# Nanobody mutations against a cupin type-2 domain protein

The target was a cupin type-2 domain-containing protein from leotiomyceta.

Target sequence: MSVKRSIIASTPLPLLPGYENRLIRLEFPPGVEGAVHSHPVIGLGYVVSGEHYSQWEGGEMEYYKAGDMFLDRALEKHVHTSNPSKTEPLVIIISYVIKIGEANITAL

Starting nanobody, numbered sequentially along its chain: QVQLVESGGGLVQPGGSLRLSCAASGFTLSDYINSWVRQAPGEGFEWVSSINSGGYIYDGDSAKGRFTTSRDDAKNTLYLQMSNLQPEDTGVYYCATLKYLSRGKVSYSWGQGTQVTVSS

Computed backbone of the complex, before any changes:
């Protein structure tokens, strides 16, 4: 099983031409880990349901549950992302201000 | 007390080179993401380049092919080597630091900037 990813909203920014506010939904099936990656821009994340483990290179494992916010960090390696539950999906949403057409994730 | 002090700016002819320095005191620069940001007269801020705590360098469009960012951990100093400078590169160059903290908070600081002027 893999992480399900969709862009659920995007809106151009009139005062910052060439950029958009992009809202992404991620769903991690039970027990799923995401791939190692980085982001070009900071994302504001929120756990809609479930539990989320996250670790940045050189940092400690971070834990988030439904109702928690977190940051997708720019310019750091995201070395671990996972849903620790064996039974429940993890659903998170993340907002980015990003150049139109630019990917919010770079595979590593 | 956290301090960032930029230096190395000045007047240079088109095609010339400058090396900017940003000396940090009161903290370890390599624990942070370090960035160069510039502001031309009458314009907003433009990101130039960054180096993260692991030493990875990220360049903005203005830096690719002409500017090189580096960090000397022993001297706790960030550098920007600029080459082939053009009048459009005129502006105040700032160093900035960012560290991600818990609960979605960040710690960041800016220096006072150093003026770069490119004119014949």
């Amino acid at each position: 099983m893999s992480v399900k990813r969709s862009i659920i909203a995007s809106t151009p920014l009139p005062l910052l031409p060439g950029y958009e506010n992009r809202l992404i939904r991620l769903e991690f099936p039970p027990g799923v880990e995401g791939a190692v990656h980085s982001h070009p821009v900071i994302g504001l994340g929120y756990v809609v349901s479930g539990e989320h483990y996250s670790q940045w290179e050189g940092g400690e494992m971070e834990y988030y549950k439904a109702g928690d916010m977190f940051l997708d960090r720019a310019l750091e390696k995201h070395v671990h992302t996972s849903n620790p539950s064996k039974t429940e999906p993890l659903v998170i949403i993340i907002s980015y201000v990003i150049k139109i057409g630019e990917a919010n994730i770079t595979a590593l | 007390q956290v301090q960032l002090v930029e230096s190395g700016g000045g007047l240079v002819q088109p095609g010339g080179s400058l090396r900017l320095s940003c000396a940090a005191s009161g903290f370890t620069l390599s624990d942070y993401i370090n960035s160069w940001v510039r502001q031309a007269p009458g314009e907003g801020f433009e990101w130039v380049s960054s180096i993260n705590s692991g030493g990875y360098i990220y360049d903005g469009d203005s830096a690719k092919g002409r500017f090189t960012t580096s960090r000397d951990d022993a001297k706790n100093t960030l550098y920007l080597q600029m080459s082939n400078l053009q009048p459009e590169d005129t502006g105040v160059y700032y160093c900035a630091t960012l560290k991600y903290l818990s609960r979605g908070k960040v710690s960041y600081s800016w220096g006072q900037g150093t003026q770069v002027t490119v004119s014949s």

All structures and binding outcomes described here were predicted by computation, and none came from an experiment.

## The CDR2 and CDR3 loops

Trial 1 made the mutation V106->P in the binder's CDR3, and it was predicted to weaken binding. The valine had only grazed target L71, yet with proline the complex could no longer be modelled reliably. So small a contact hardly explained the loss, and proline may instead have restricted the loop's backbone. The starting design remained the current lead.

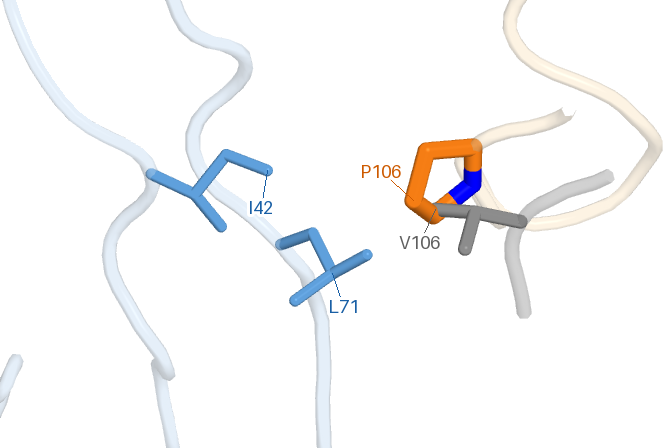
V106->P near target I42 and L71, with the old side chain in gray, the new one in orange and target residues in blue. Only one of the repeated predictions is pictured each time, with dashes for its possible hydrogen bonds; a bond that most other predictions lack is treated as absent in the text.

Trial 2 introduced Y56->P in CDR2, and the predicted effect was negative. The tyrosine had made only faint contact with target E57 and K77, and the variant had no dependable binding mode. Proline lacks a backbone NH and allows few conformations, so a distorted CDR2 turn was a plausible cause.

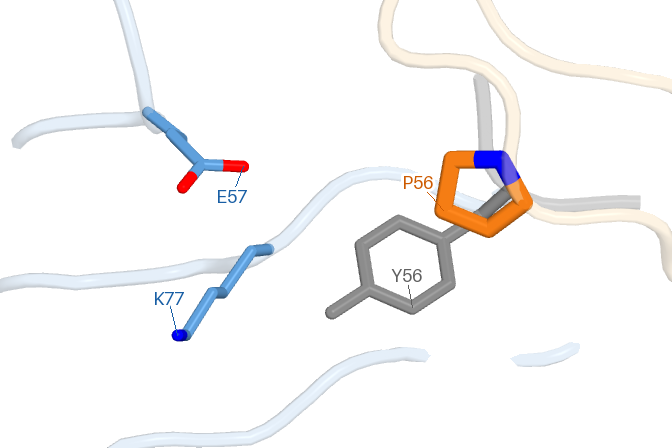
Binder Y56->P beside target E57 and K77.

In trial 3, the design carrying Y58->D in CDR2 was predicted to bind worse. The tyrosine had rested against target L75, whereas the aspartate variant could not be placed with confidence. A short, charged side chain was probably a poor substitute for a ring covering a nonpolar leucine, and target E76 nearby may have repelled it.

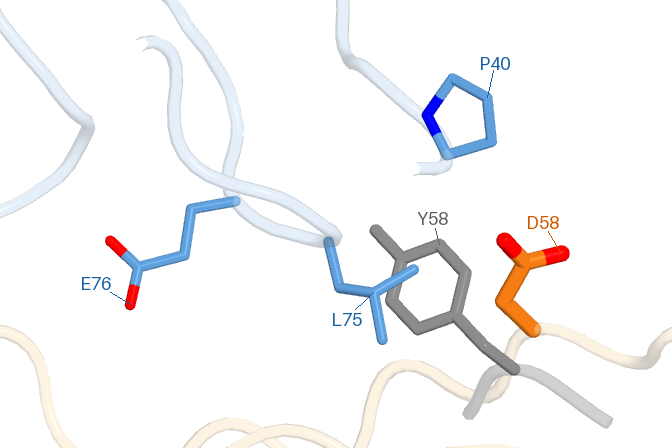
Binder Y58->D with target P40, L75 and E76.

Trial 4 tested Y100->K in CDR3, which was predicted to weaken binding. Binder Y100 had nestled among target I42, L71, R73 and E76 and formed a hydrogen bond to the backbone of target A74. No trustworthy arrangement emerged with lysine. Its flexible chain presumably could not replace the broad ring, and its positive charge would have been close to target R73.

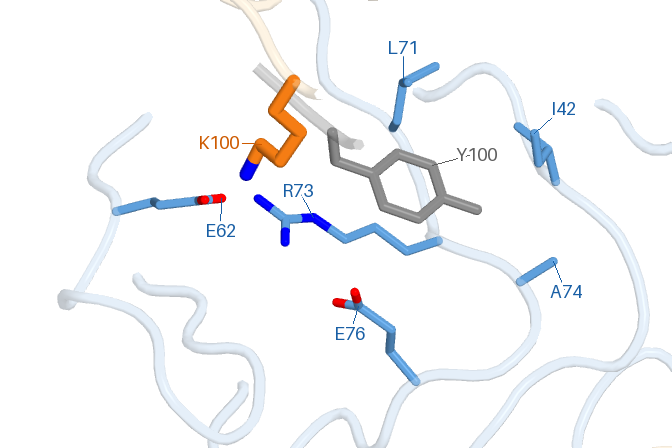
Binder Y100->K, overlaid on the earlier design's pose, among target I42, L71, R73, A74 and E76.

Trial 5 combined S50->L in CDR2 with G104->F in CDR3, and the pair had a negative predicted effect. Binder S50 had brushed target L75, and binder G104 had brushed target L71. Both mutations added nonpolar bulk beside a leucine, but the resulting complex was too uncertain to interpret. Neither could be blamed separately, and the starting design was still the current lead.

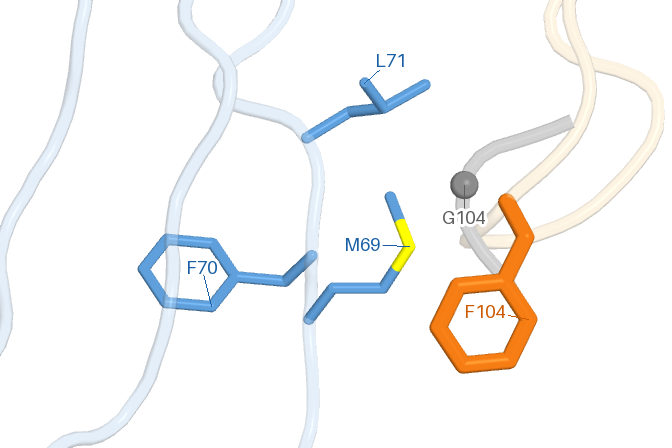
Binder G104->F next to target M69, F70 and L71.

Trial 6 made Y58->F in CDR2 and was predicted to strengthen binding. Where tyrosine had leaned on target L75 alone, phenylalanine also reached target S38 and E76. The two side chains differ only by a hydroxyl group, which takes up room and is costly to bury without a hydrogen-bond partner. Removing it probably let the ring settle more closely between these target loops. This variant became the current lead.

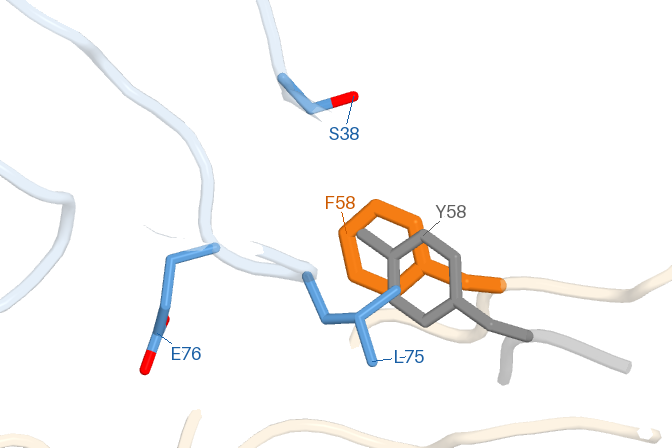
Binder Y58->F with target S38, L75 and E76.

## Around target E57 and L75

Trial 7 introduced G54->H in CDR2, and predicted binding was essentially unchanged. Glycine had made no lasting contact, while histidine lay against target E57. An imidazole can be a reasonable partner for a carboxylate, but any benefit may have been offset by the loss of glycine's backbone freedom. The current lead stayed as it was.

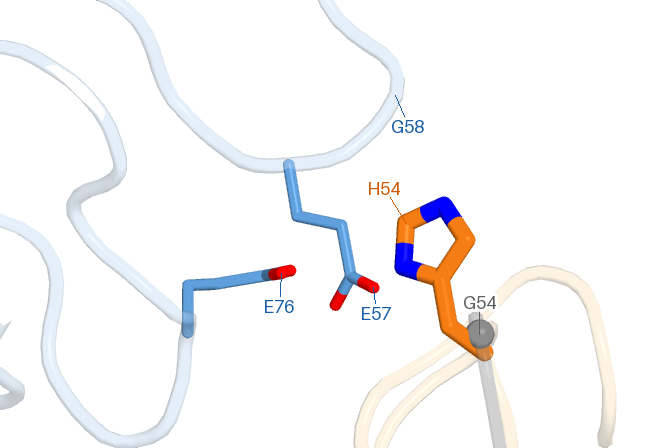
Binder G54->H near target E57, G58 and E76.

Trial 8 paired S35->I in CDR1 with G54->H in CDR2, and this design was predicted to bind better. Isoleucine pressed against target L75, which serine had scarcely reached. Histidine again met target E57, and binder N52 gained a hydrogen bond to target E76. Because G54->H alone had made little difference, the gain probably depended on S35->I, either by itself or together with the histidine. A branched hydrocarbon is a more natural neighbour for leucine than a small polar side chain. Both mutations entered the current lead.

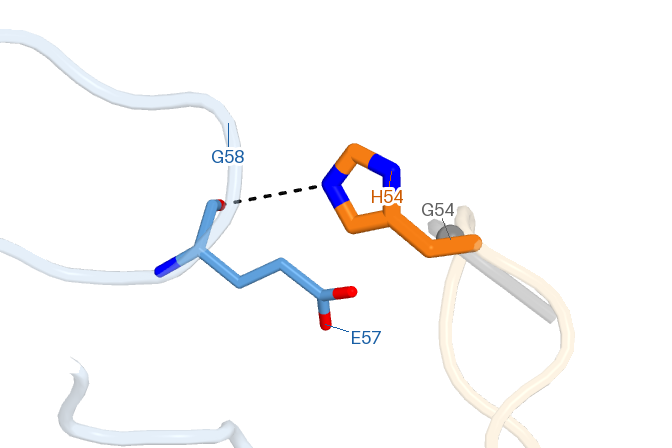
Binder G54->H beside target E57 and G58.

In trial 9, S50->P in CDR2 had a neutral predicted effect. The proline ring made fuller contact with target L75 than the serine's light touch. Proline was apparently tolerated at this position, but the added contact brought no clear advantage, and the mutation was not kept.

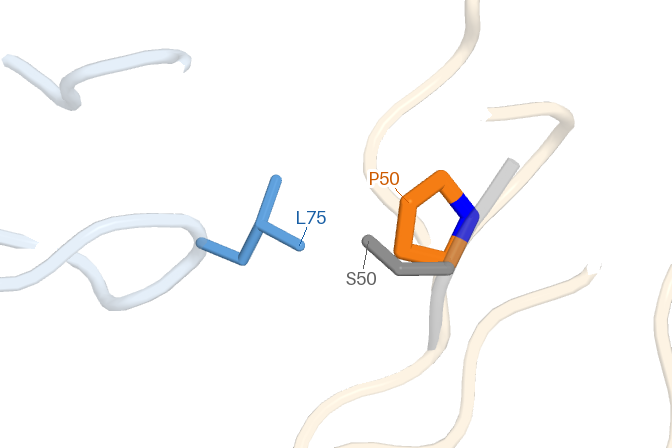
Binder S50->P next to target L75.

## Aromatic positions facing the target's loops and strands

Trial 10 combined F58->Y in CDR2 with Y100->F in CDR3 and was predicted to weaken binding greatly. The variant lacked a reliable binding mode, so its contacts could not be read. The first mutation reversed trial 6, returning a hydroxyl to the ring that lay on target S38, L75 and E76. The second removed the hydroxyl that probably supplied the hydrogen bond to the backbone of target A74. Both could have contributed, although the cost of Y100->F was not isolated.

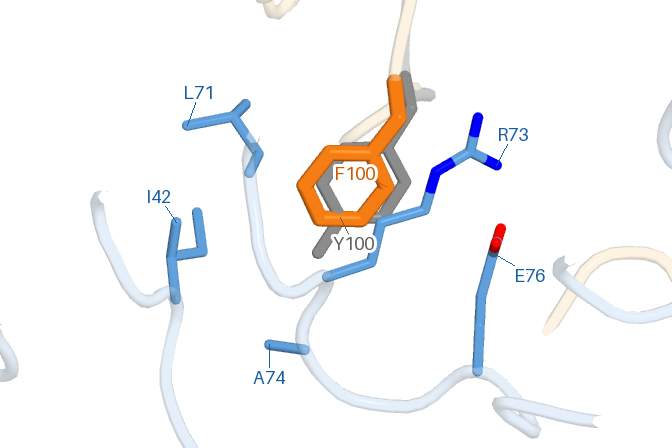
Binder Y100->F among target I42, L71, R73, A74 and E76.

Trial 11 made Y56->N in CDR2 and G104->F in CDR3, and the predicted effect was positive. Asparagine preserved the contact that tyrosine had by then been making with target K77. Phenylalanine settled on target M69, whereas glycine had only skimmed target L71. Elsewhere, new packing appeared between binder S50 and target L75, binder F58 and target L108, and binder R103 and target Y64.

An aromatic ring suits methionine's nonpolar, sulfur-containing side chain, but the credit could not be divided between the mutations. G104->F had also been part of the unfavourable pair in trial 5, which suggested that its partner mutation or the surrounding sequence mattered. Both mutations were carried into the current lead.

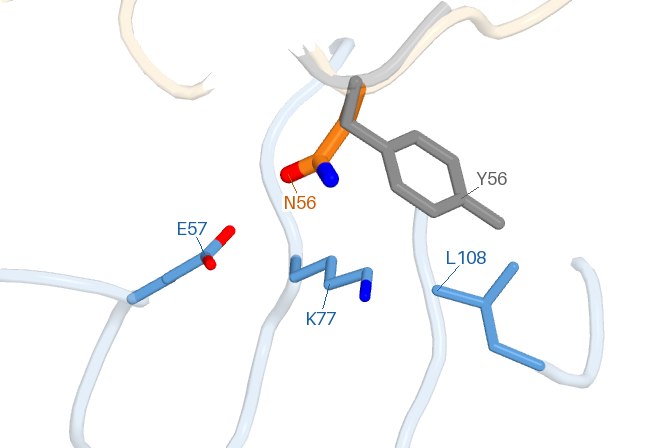
Binder Y56->N with target E57, K77 and L108.

Trial 12 changed adjacent CDR3 residues, F104->N and K105->P, and the variant was predicted to bind worse. Asparagine gave up the ring's packing on target M69 and only grazed target L71. At binder position 105, a faint contact with target L71 gave way to an equally faint one with target I42. Binder N56 gained a hydrogen bond to target E57, but this did not compensate. Lost nonpolar contact, a stiffened loop or both could have been responsible.

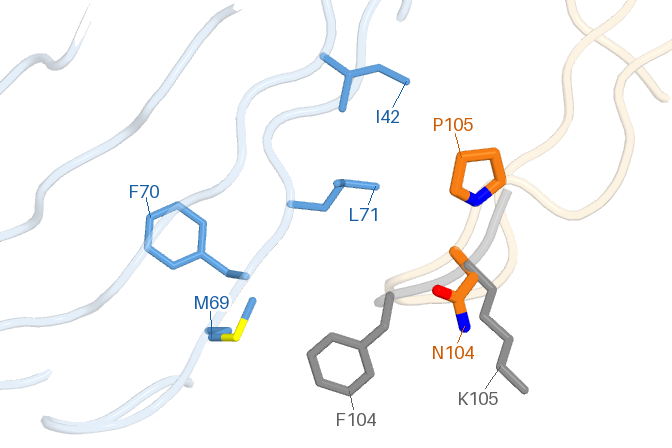
Binder F104->N and K105->P near target I42, M69, F70 and L71.

In trial 13, F58->R in CDR2 and F104->R in CDR3 together had a strongly negative predicted effect. Binder R58 touched target P40 and hydrogen-bonded to target T106, abandoning the ring's contacts with target S38, L75, E76 and L108. Binder R104 made only glancing contact with target M69 and L71.

Although binder V106 gained packing on target I42, binder W47 lost its packing on target P40, binder S50 loosened from target L75, and binder N52 lost its hydrogen bond to target E76. Flexible, charged side chains seemed poorly suited to replacing rings on these largely nonpolar surfaces, though their separate costs were unknown.

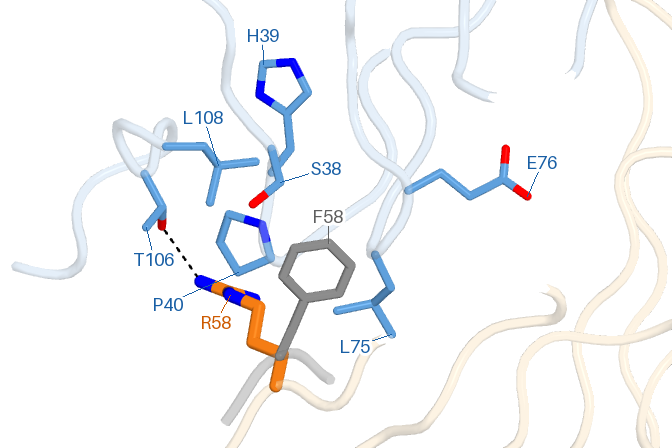
Binder F58->R among target S38, P40, L75, E76, T106 and L108.

Trial 14 introduced F58->D in CDR2 with Y100->W in CDR3, and the design was predicted to bind far worse. No convincing complex was obtained. Aspartate removed the ring from target L75 and its neighbours, as it had in trial 3. Tryptophan remained aromatic, but it may have been too large for the space among target I42, R73 and E76, or unable to reproduce the hydrogen bond to target A74. Its share of the loss could not be determined.

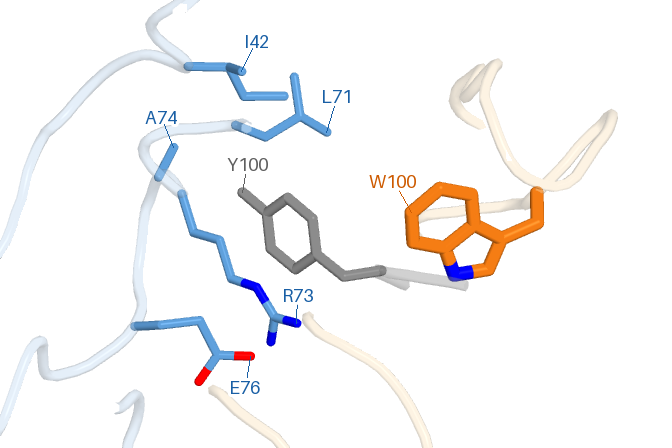
Binder Y100->W, superimposed on the earlier design's pose, with target I42, L71, R73, A74 and E76.

Trial 15 tested F58->Q alone in CDR2, and it was predicted to weaken binding sharply. Glutamine formed a hydrogen bond to target S38 in place of the ring's packing across target S38, L75, E76 and L108. Binder N56 also gained a hydrogen bond to target E57. As in trial 13, however, binder W47, S50 and N52 lost their respective interactions with target P40, L75 and E76. This single mutation suggested that the ring helped to seat the neighbouring residues, a role that new hydrogen bonds did not replace.

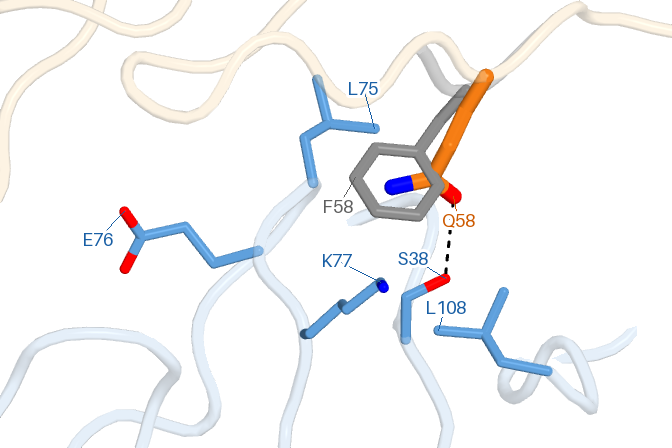
Binder F58->Q with target S38, L75, E76, K77 and L108.

Trial 16 placed two tyrosines in CDR2, S50->Y and F58->Y, and the predicted effect was large and negative. Binder Y50 still lay against target L75, but binder Y58 retained only a slight touch on target L108. Framework residue W47 lost its packing on both target P40 and L75, and binder N52 lost its hydrogen bond to target E76. A new hydrogen bond joined the backbone of binder F45 to target K99. The added bulk may have crowded the region around target L75 and shifted the binder. The design from trial 11 remained the current lead.

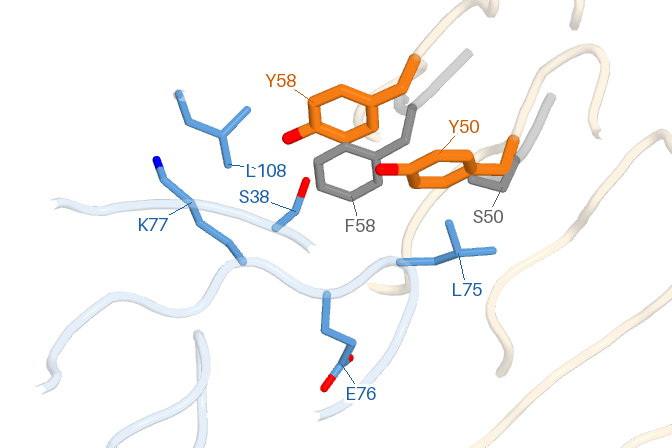
Binder F58->Y and S50->Y near target S38, L75, E76, K77 and L108.

## CDR3 and the target surface from Y64 to K77

Trial 17 made S102->D and R103->K in CDR3, which left predicted binding about the same. Serine had barely reached target R73, and aspartate made no persistent contact despite carrying the opposite charge to that arginine. At binder position 103, lysine preserved both the packing on target Y64 and the backbone-to-backbone hydrogen bond with target L71. A peripheral change and a conservative one seemed to leave the interface much as it was, and neither was kept.

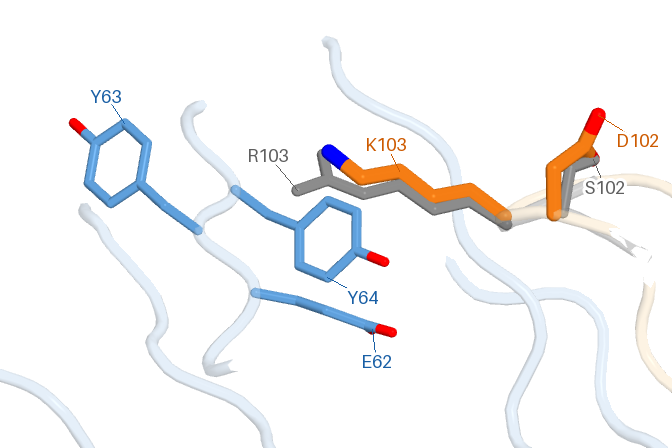
Binder R103->K and S102->D beside target E62, Y63 and Y64.

In trial 18, R103->M in CDR3 was predicted to strengthen binding. Arginine had lain on target Y64 and shared a backbone hydrogen bond with target L71, whereas methionine rested on target F70. The neighbouring binder F104 gained contacts with target L44 and F70, while binder N56 lost its packing on target K77. Lysine at position 103 had reproduced arginine's contacts, so an uncharged, nonpolar side chain may have been what let CDR3 settle onto the hydrophobic strand residues. The variant became the current lead.

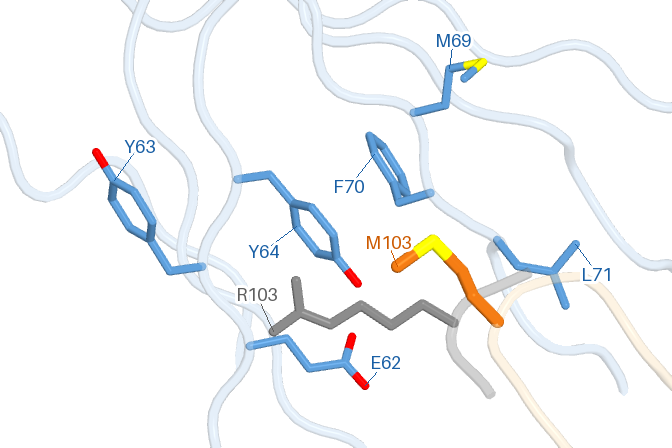
Binder R103->M with target Y64, M69, F70 and L71.

Trial 19 combined F58->L in CDR2 with L98->P in CDR3, and the variant was predicted to bind much worse. Binder F58 had spanned target S38, L75, E76, K77 and L108, while binder L98 had only brushed target A74. The variant's placement on the target was uncertain. Leucine may have been too small to stand in for the flat ring, and proline may have disturbed the backbone leading to binder Y100. The two effects were not separated, and neither mutation was kept.

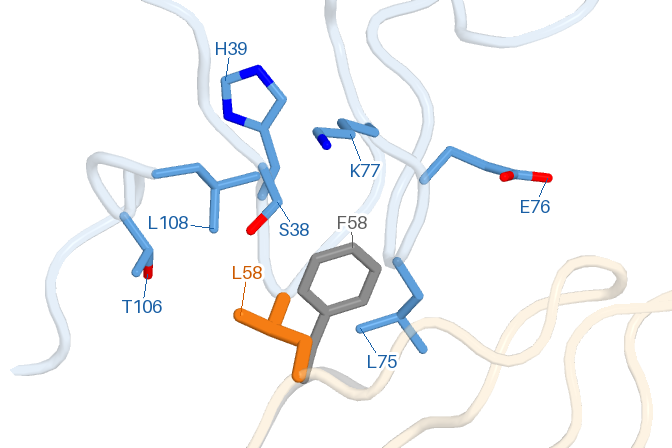
Binder F58->L, laid over the earlier design's pose, among target S38, L75, E76, K77 and L108.

## The interface as a whole

The best design was the one from trial 18, which was predicted to bind far better than the starting nanobody and had a confidently modelled interface. It carried S35->I, G54->H, Y56->N, Y58->F, R103->M and G104->F.

Final sequence: QVQLVESGGGLVQPGGSLRLSCAASGFTLSDYINIWVRQAPGEGFEWVSSINSHGNIFDGDSAKGRFTTSRDDAKNTLYLQMSNLQPEDTGVYYCATLKYLSMFKVSYSWGQGTQVTVSS

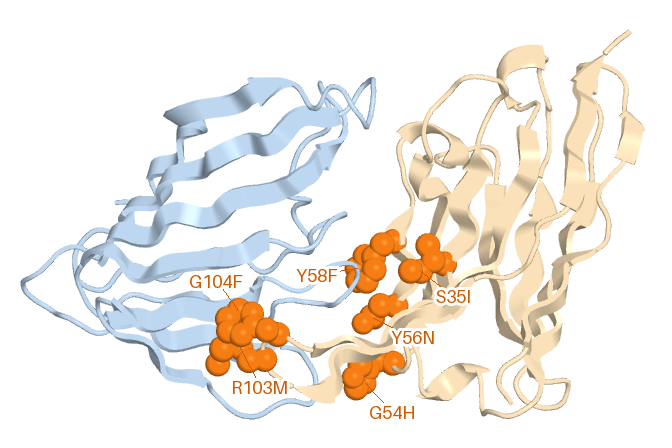
The whole final complex, with the target in pale blue, the binder in pale orange and the side chains that differ from the start as orange spheres.

The predictions favoured a binder that surrounded target L75 with mostly nonpolar side chains. Binder I33, I35, W47 and F58 did this together with the small S50, while binder N52 hydrogen-bonded to target E76. The clearest preference was for phenylalanine at binder position 58. Tyrosine and glutamine were both predicted to bind worse there, and aspartate worse than tyrosine. Arginine and leucine at 58, and bulky residues at 50, appeared only in unfavourable pairs.

The models also favoured keeping tyrosine at binder position 100, with its ring among target I42, L71, R73 and E76 and a hydrogen bond to the backbone of target A74. Further along CDR3, they favoured nonpolar side chains, with binder M103 on target F70 and binder F104 across target L44, M69, F70 and L71. Binder H54 contacted target E57 and hydrogen-bonded to its backbone, although the histidine had shown no predicted benefit alone.

The predictions argued against trading the rings at binder positions 58 and 100, and probably 104, for charged or polar side chains, even when new hydrogen bonds appeared. They also disfavoured proline at binder positions 56 and 106, and possibly at 98 and 105, while tolerating it at 50. Overall, they favoured closely fitting aromatic and aliphatic side chains over the target's nonpolar patches, with the hydrogen bonds to target A74 and E76 preserved.